A binder has to displace water from its target, then repay that cost by satisfying the polar groups it buries and fitting closely against the nonpolar ones. Here the problem was posed to a nanobody, and the surface to be covered belonged to an archaeal acylphosphatase, a small enzyme that hydrolyses acyl phosphates.

Target sequence: MVQVRVKFYGIVQGVFFRANTKRKAREMGINGYVRNMPDGSVEAVFEGDEKKVKEIIDWCSTKIHMARVTNVDVKYENIEEFSDFEIRY

Starting nanobody: QVQLVESGGGLVQAGGSLRLSCAASGYIDDDLNFGWFRQAPGKEREGVAAMLTGRGVILYADSVKGRFTISRDKGKNTVYLQMDSLKPEDTATYYCAAYPAPDSDGDSVQWGQGTQVTVSS

Every structure and effect on binding below is a computed estimate, and none was measured. Residues are numbered sequentially along each chain, without an antibody numbering scheme. All changes were made in the binder, and each variant was built from and compared with the best design so far, the incumbent.

## Variant 1: L59A

L59A shortened a leucine in CDR2. The starting design could not be placed reliably on the target, so the leucine's contacts were unknown. The change yielded a binder predicted to grip the target more firmly, and it became the incumbent. A59 lay lightly against target I11, V15 and M66. Such faint contacts suggest that the benefit came from removing an awkward side chain beside this nonpolar patch.

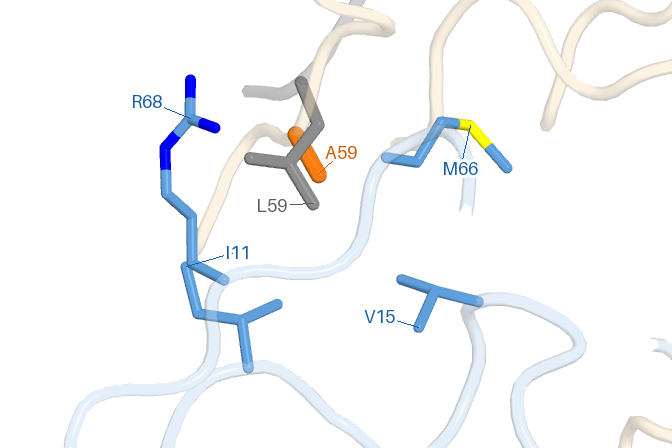
L59A near target I11, V15, M66 and R68, with the old side chain gray, the new one orange and target residues blue. Throughout, dashed lines are the polar contacts of just the one model drawn; some don't hold up in repeat predictions, and the text doesn't count them.

## Variant 2: R55K

R55K replaced a CDR2 arginine that hydrogen-bonded to the backbone of target G10. The predicted consequence for complex formation was negligible, and the incumbent stayed. Lysine kept the charge but only grazed target Q13 and G40, so the hydrogen bond was probably worth little.

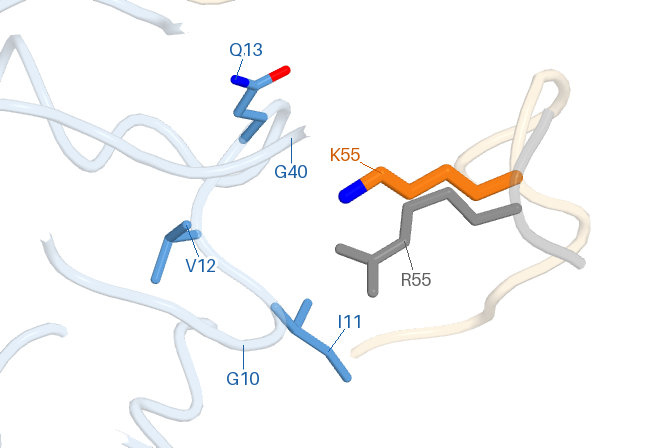
R55K near target G10, Q13 and G40.

## Variant 3: D103W, D105P, V109S

These changes all lay in CDR3. D103 had brushed target R18, and V109 had rested against target F16. D105 had lain against both target residues, hydrogen-bonding to their backbone and forming a salt bridge with R18. What came of the changes was a steep decline in predicted binding, and they were discarded. No reliable complex emerged. Losing the well-connected carboxylate at 105 is a plausible cause, though its effect was not isolated.

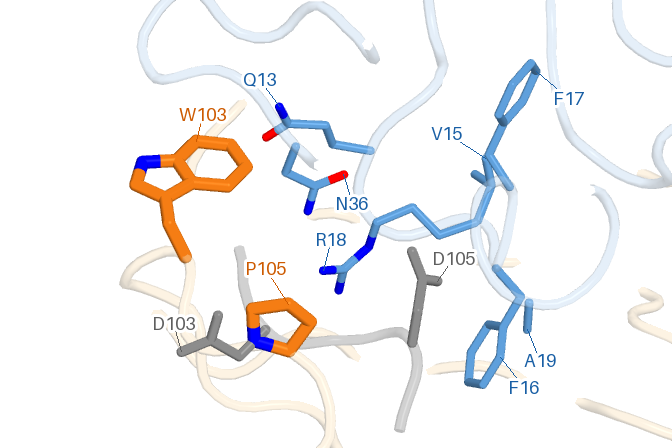
D105P and D103W overlaid on the incumbent's pose, near target F16 and R18.

## Variant 4: S104D

S104D replaced a CDR3 serine that hydrogen-bonded to the backbone of target G14. With this change, the binder appeared in the model to bind more tightly, and it became the incumbent.

D104 hydrogen-bonded to the backbone of target G14, V15 and F16, nestled against G14 and F16, and formed a salt bridge with R18. Consecutive backbone amides beside an arginine make a natural cradle for an anion, which a carboxylate probably filled better than a neutral hydroxyl. Nearby, binder D105 gained contact with target Y89, while binder P102 lost a backbone hydrogen bond to target N36.

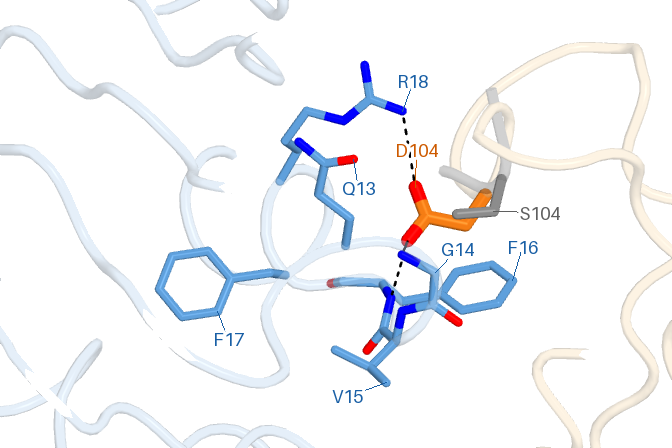
S104D beside target G14, V15, F16 and R18.

## Variant 5: T53V, A59L, Y99W, D104S

In CDR2, T53 had no lasting target contact, while A59 now sat against target M66. In CDR3, D104 occupied the cradle, and Y99 lay against target G14 and F16, hydrogen-bonding to the G14 backbone. The changes yielded a binder predicted to grip far less firmly, and were dropped. Its placement was unreliable. Reversing both earlier gains may have sufficed, so little could be learned about tryptophan at 99.

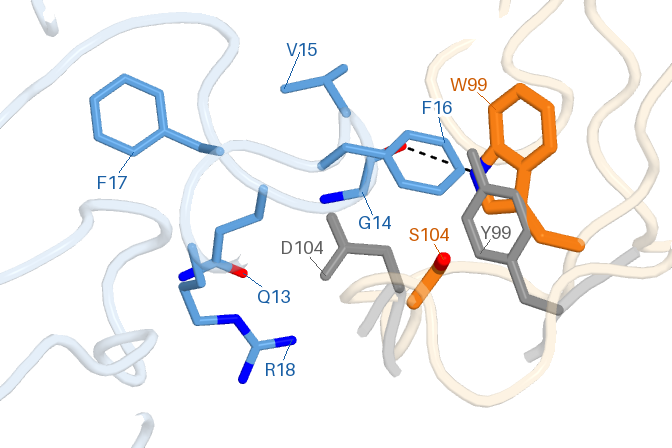
D104S and Y99W near target G14, V15, F16 and R18.

## Variant 6: R55Q

R55Q removed the charge from a CDR2 residue that now only skimmed target G10 through Q13. The computed effect on complex formation was essentially nil, and arginine was retained. Q55 hydrogen-bonded to the backbone of target Q13, but such a bond may merely replace one with water.

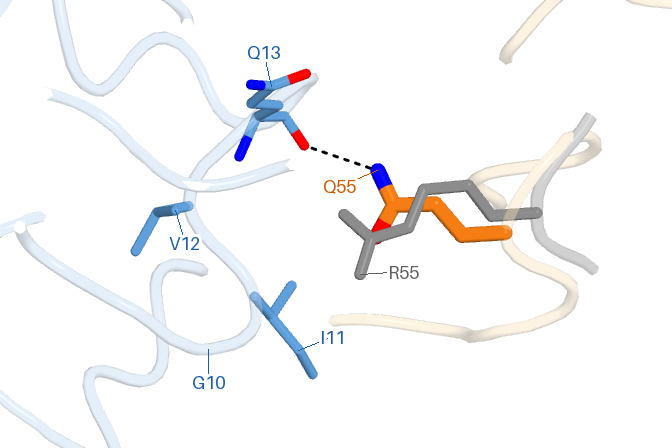
R55Q beside target G10, I11, V12 and Q13.

## Variant 7: G54E, D103Y, D104S

G54 in CDR2 had no persistent contact, D103 brushed target R18, and D104 held the cradle. Introducing the changes brought a decline in predicted binding, so the incumbent stood. Neither E54 nor Y103 engaged the target, S104 only grazed R18, and binder P102 lost its backbone hydrogen bond to R18. Given variant 4, the missing aspartate at 104 was the likeliest cause.

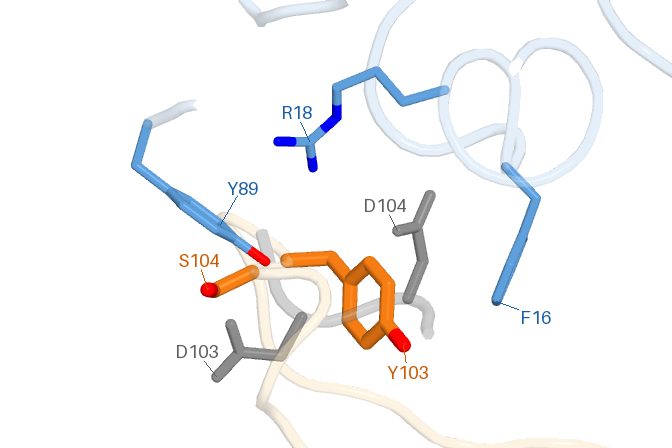
D104S and D103Y near target F16, R18 and Y89, with the incumbent overlaid on the variant's pose.

## Variant 8: R55L, D105M, V109M

R55 had skimmed target G10 through Q13, and V109 had rested on target F16. D105 had formed a salt bridge with target R18, lain against I87 and Y89, and hydrogen-bonded to Y89. With these nonpolar replacements, the binder was expected to bind far less tightly and was set aside. It had no dependable placement. Methionine could not reproduce the polar bonds at 105 and may have fitted poorly at 109, but the effects were inseparable.

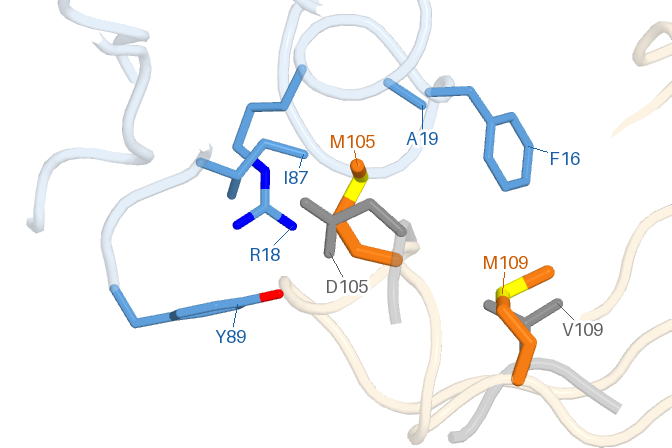
D105M and V109M near target F16, R18, I87 and Y89.

## Variant 9: R55K, A101T, D105T

R55 had touched the target only lightly, and A101 in CDR3 had made no stable contact. D105 had linked target R18, I87 and Y89. The changes yielded a binder predicted to grip more firmly, and all were carried forward.

T101 settled against target Q13 and G14. T105 gave up the salt bridge but kept the contact with I87 and the hydrogen bond to Y89. K55 stayed clear of the target, and binder L52 gained contact with target V15. Since R55K alone had been neutral, the threonines probably accounted for the gain, though their shares are unknown. With D104 pairing with R18, a neighboring carboxylate may have been dispensable.

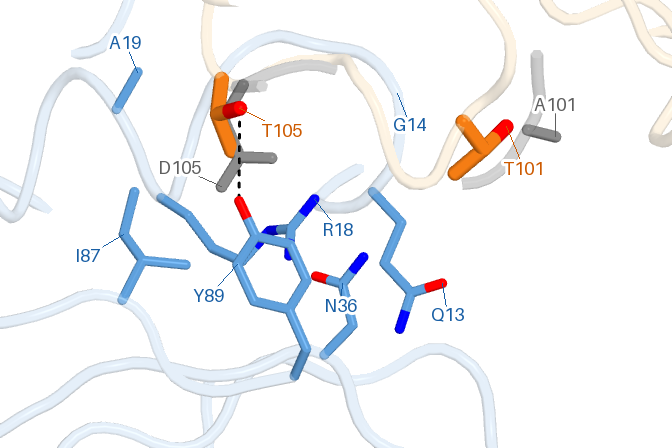
D105T and A101T near target Q13, G14, R18, I87 and Y89.

## Variant 10: T53V, P100Y, P102K, S108N

Of these residues, T53 in CDR2 and the others in CDR3, only P102 engaged the target, through a backbone hydrogen bond to R18. The predicted consequence for complex formation was a gain, and the variant became the incumbent. K102 kept that bond, the other new residues made no lasting contact, and binder L52 lost its contact with target V15. The contacts do not explain the gain, although replacing the prolines could have relaxed CDR3.

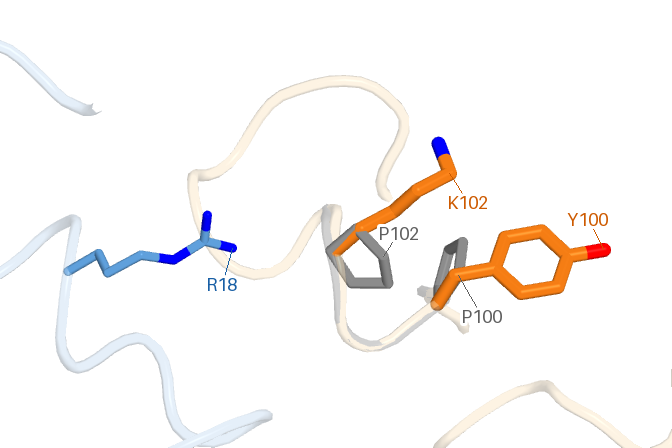
P102K and P100Y near target R18.

## Variant 11: I58L

I58L exchanged isomers at a CDR2 position with no regular target contact. It brought no real shift in predicted binding and was not kept. L58 merely brushed target I11, presumably burying too little surface to matter.

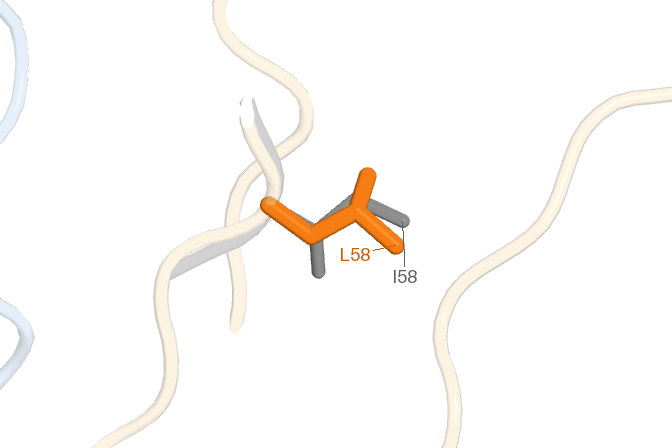
I58L, with no target residue close enough to be drawn.

## Variant 12: A50V, V57F, A59F, T105F

In CDR2, A50 and A59 had lain against target M66, and V57 against target I11. T105 had touched target I87 and hydrogen-bonded to Y89. With all of them enlarged, the binder appeared in the model to bind less tightly, and the incumbent remained.

The nonpolar contacts persisted, with F59 also reaching target H65 and F105 spreading over R18, A19, I87 and Y89. However, the hydrogen bond to Y89 was gone. In the binder's framework, E44 lost contact with target R23 and E46 with H65, although the G47 backbone gained a hydrogen bond to H65. The added bulk may have eased the framework away, trading well-matched polar contacts for mere surface.

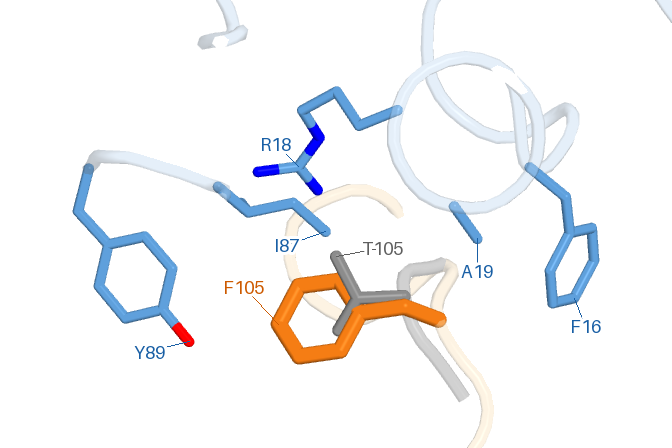
T105F near target R18, A19, I87 and Y89.

## Variant 13: A59M, Y99E, D104Y, G106F

A59 had touched target M66, Y99 had covered G14 and F16, D104 had filled the cradle, and G106 in CDR3 had grazed F16. The changes yielded a binder predicted to grip far less firmly, and none was kept. The complex could not be modelled with confidence. A bulky, neutral tyrosine seems ill suited to an anion site, but any of the other changes could have contributed.

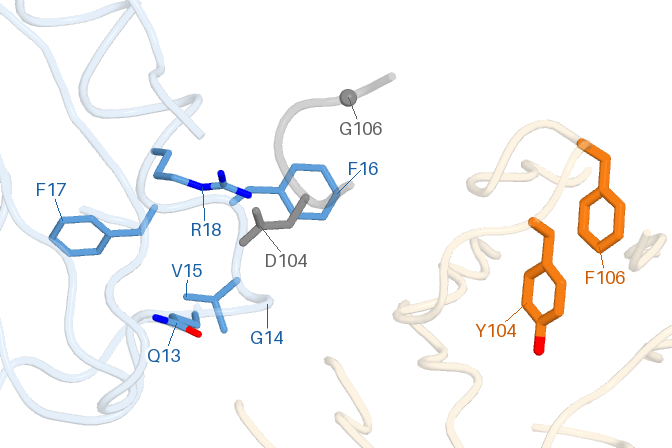
D104Y and G106F overlaid on the incumbent's pose, near target G14, V15, F16 and R18.

## Variant 14: L52G, Y99Q, D103G, T105R

L52 in CDR2 had rested on target G14, Y99 on G14 and F16, and T105 on I87, with its hydrogen bond to Y89. D103 had brushed target F16 and R18. The computed consequence for complex formation was a large loss, and the variant was discarded.

The binder shifted on the target. G52 and R105 made no lasting contact, G103 grazed Y89, and Q99 touched F16 but lost the hydrogen bond to G14. Binder A50 and A97 now met target F16, and D107 formed a salt bridge with target K22, while binder E44, E46 and T101 lost contacts with R23, H65 and Q13, respectively. Stripping the support around G14 may have let the binder slide, and arginine at 105 may have been repelled by target R18.

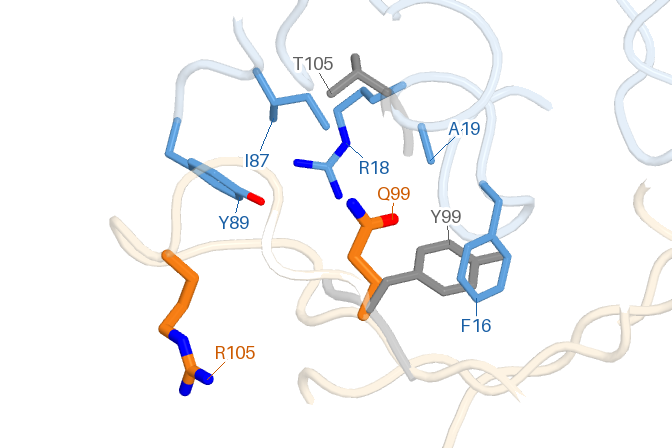
Y99Q and T105R near target F16, R18, I87 and Y89, with the incumbent overlaid on the variant's pose.

## Variant 15: D30S

D30S removed a charge from CDR1, at a position that did not engage the target. Predicted binding showed no appreciable shift, and the incumbent stayed. S30 was equally uninvolved, which probably explains the indifference.

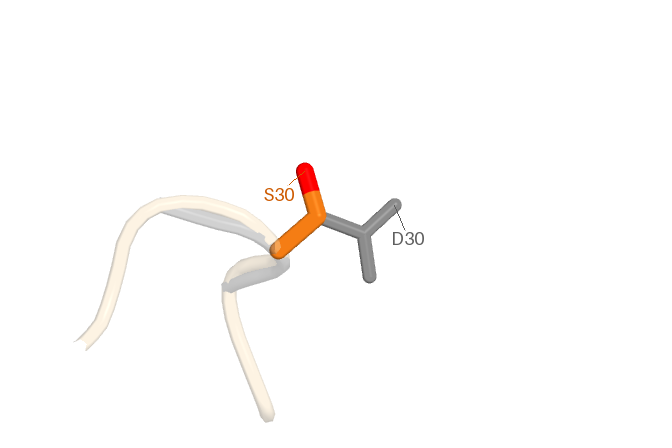
D30S, with no target residue within drawing range.

## Variant 16: D29P

D29P placed a proline in CDR1, where the aspartate had no persistent target contact. With it, the binder was expected to bind about as tightly, and the change was not adopted. P29 also stayed off the target. Binder E46 lost its hydrogen bond to target H65, suggesting that this bond alone mattered little.

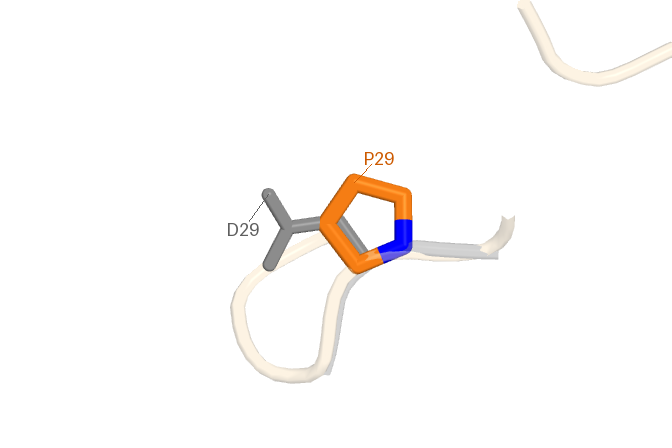
D29P, with no target residue near enough to be shown.

## Variant 17: A59V, Y99T, T101N, T105G

A59 had contacted target M66, Y99 had covered G14 and F16, T101 had met Q13 and G14, and T105 had engaged I87 and Y89. The changes yielded a binder predicted to grip far less firmly, and were rejected. No trustworthy complex was obtained. D104 was still present, so it apparently could not hold the interface without support, although no single change could be blamed.

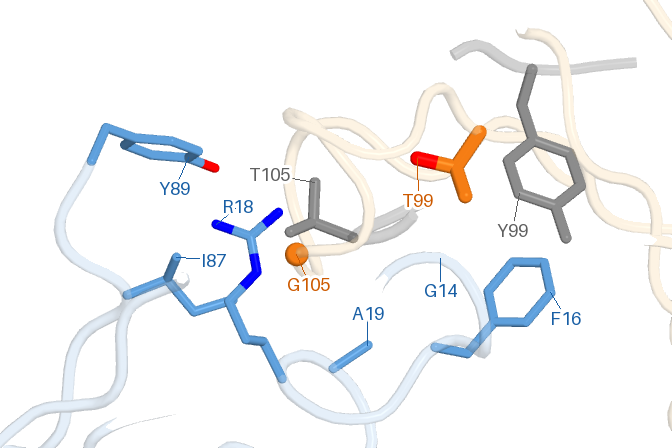
T105G and Y99T near target G14, F16, I87 and Y89.

## What the target wants from a binder

The best design was variant 10, which carried T53V, R55K, L59A, P100Y, A101T, P102K, S104D, D105T and S108N. Its interface was modelled with confidence, and it was predicted to bind far better than the starting nanobody.

Final sequence: QVQLVESGGGLVQAGGSLRLSCAASGYIDDDLNFGWFRQAPGKEREGVAAMLVGKGVIAYADSVKGRFTISRDKGKNTVYLQMDSLKPEDTATYYCAAYYTKDDTGDNVQWGQGTQVTVSS

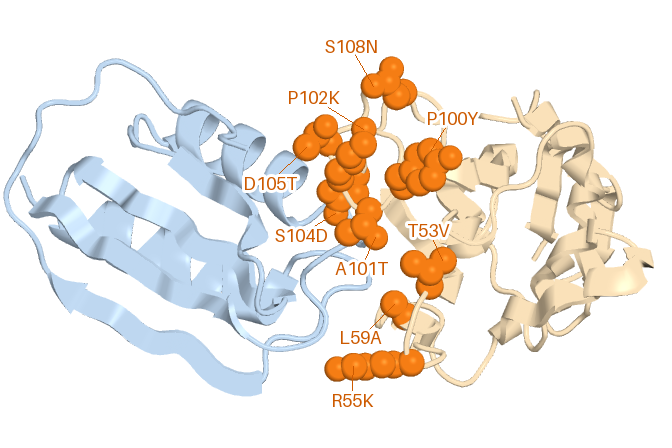
The final complex, with the target pale blue, the binder pale orange and side chains that differ from the start as orange spheres.

The predictions favor an aspartate at binder position 104, meeting the backbone of target G14 through F16 and the charge of R18. Around it, they favor tyrosine at 99 against G14 and F16, threonine at 101 against Q13 and G14, and a small hydrogen-bonding residue at 105 beside I87 and Y89. Every variant that replaced Y99 fared far worse, though it was never changed alone.

Modest nonpolar side chains suited the rest of the modelled interface: binder A50 and A59 on target M66, L52 on G14, V57 on I11 and V109 on F16. The framework also contributed, with F37 against target F16 and M66, E44 paired with R23, and E46 and A61 at H65. Binder K65 remained near the like-charged target R68, an untested liability. Positions 29, 30, 55 and 58 tolerated the single changes tried.

The predictions argue against removing the carboxylate at 104, restoring leucine at 59, enlarging several contact residues at once, or stripping away the side chains that surround the target's G14 loop.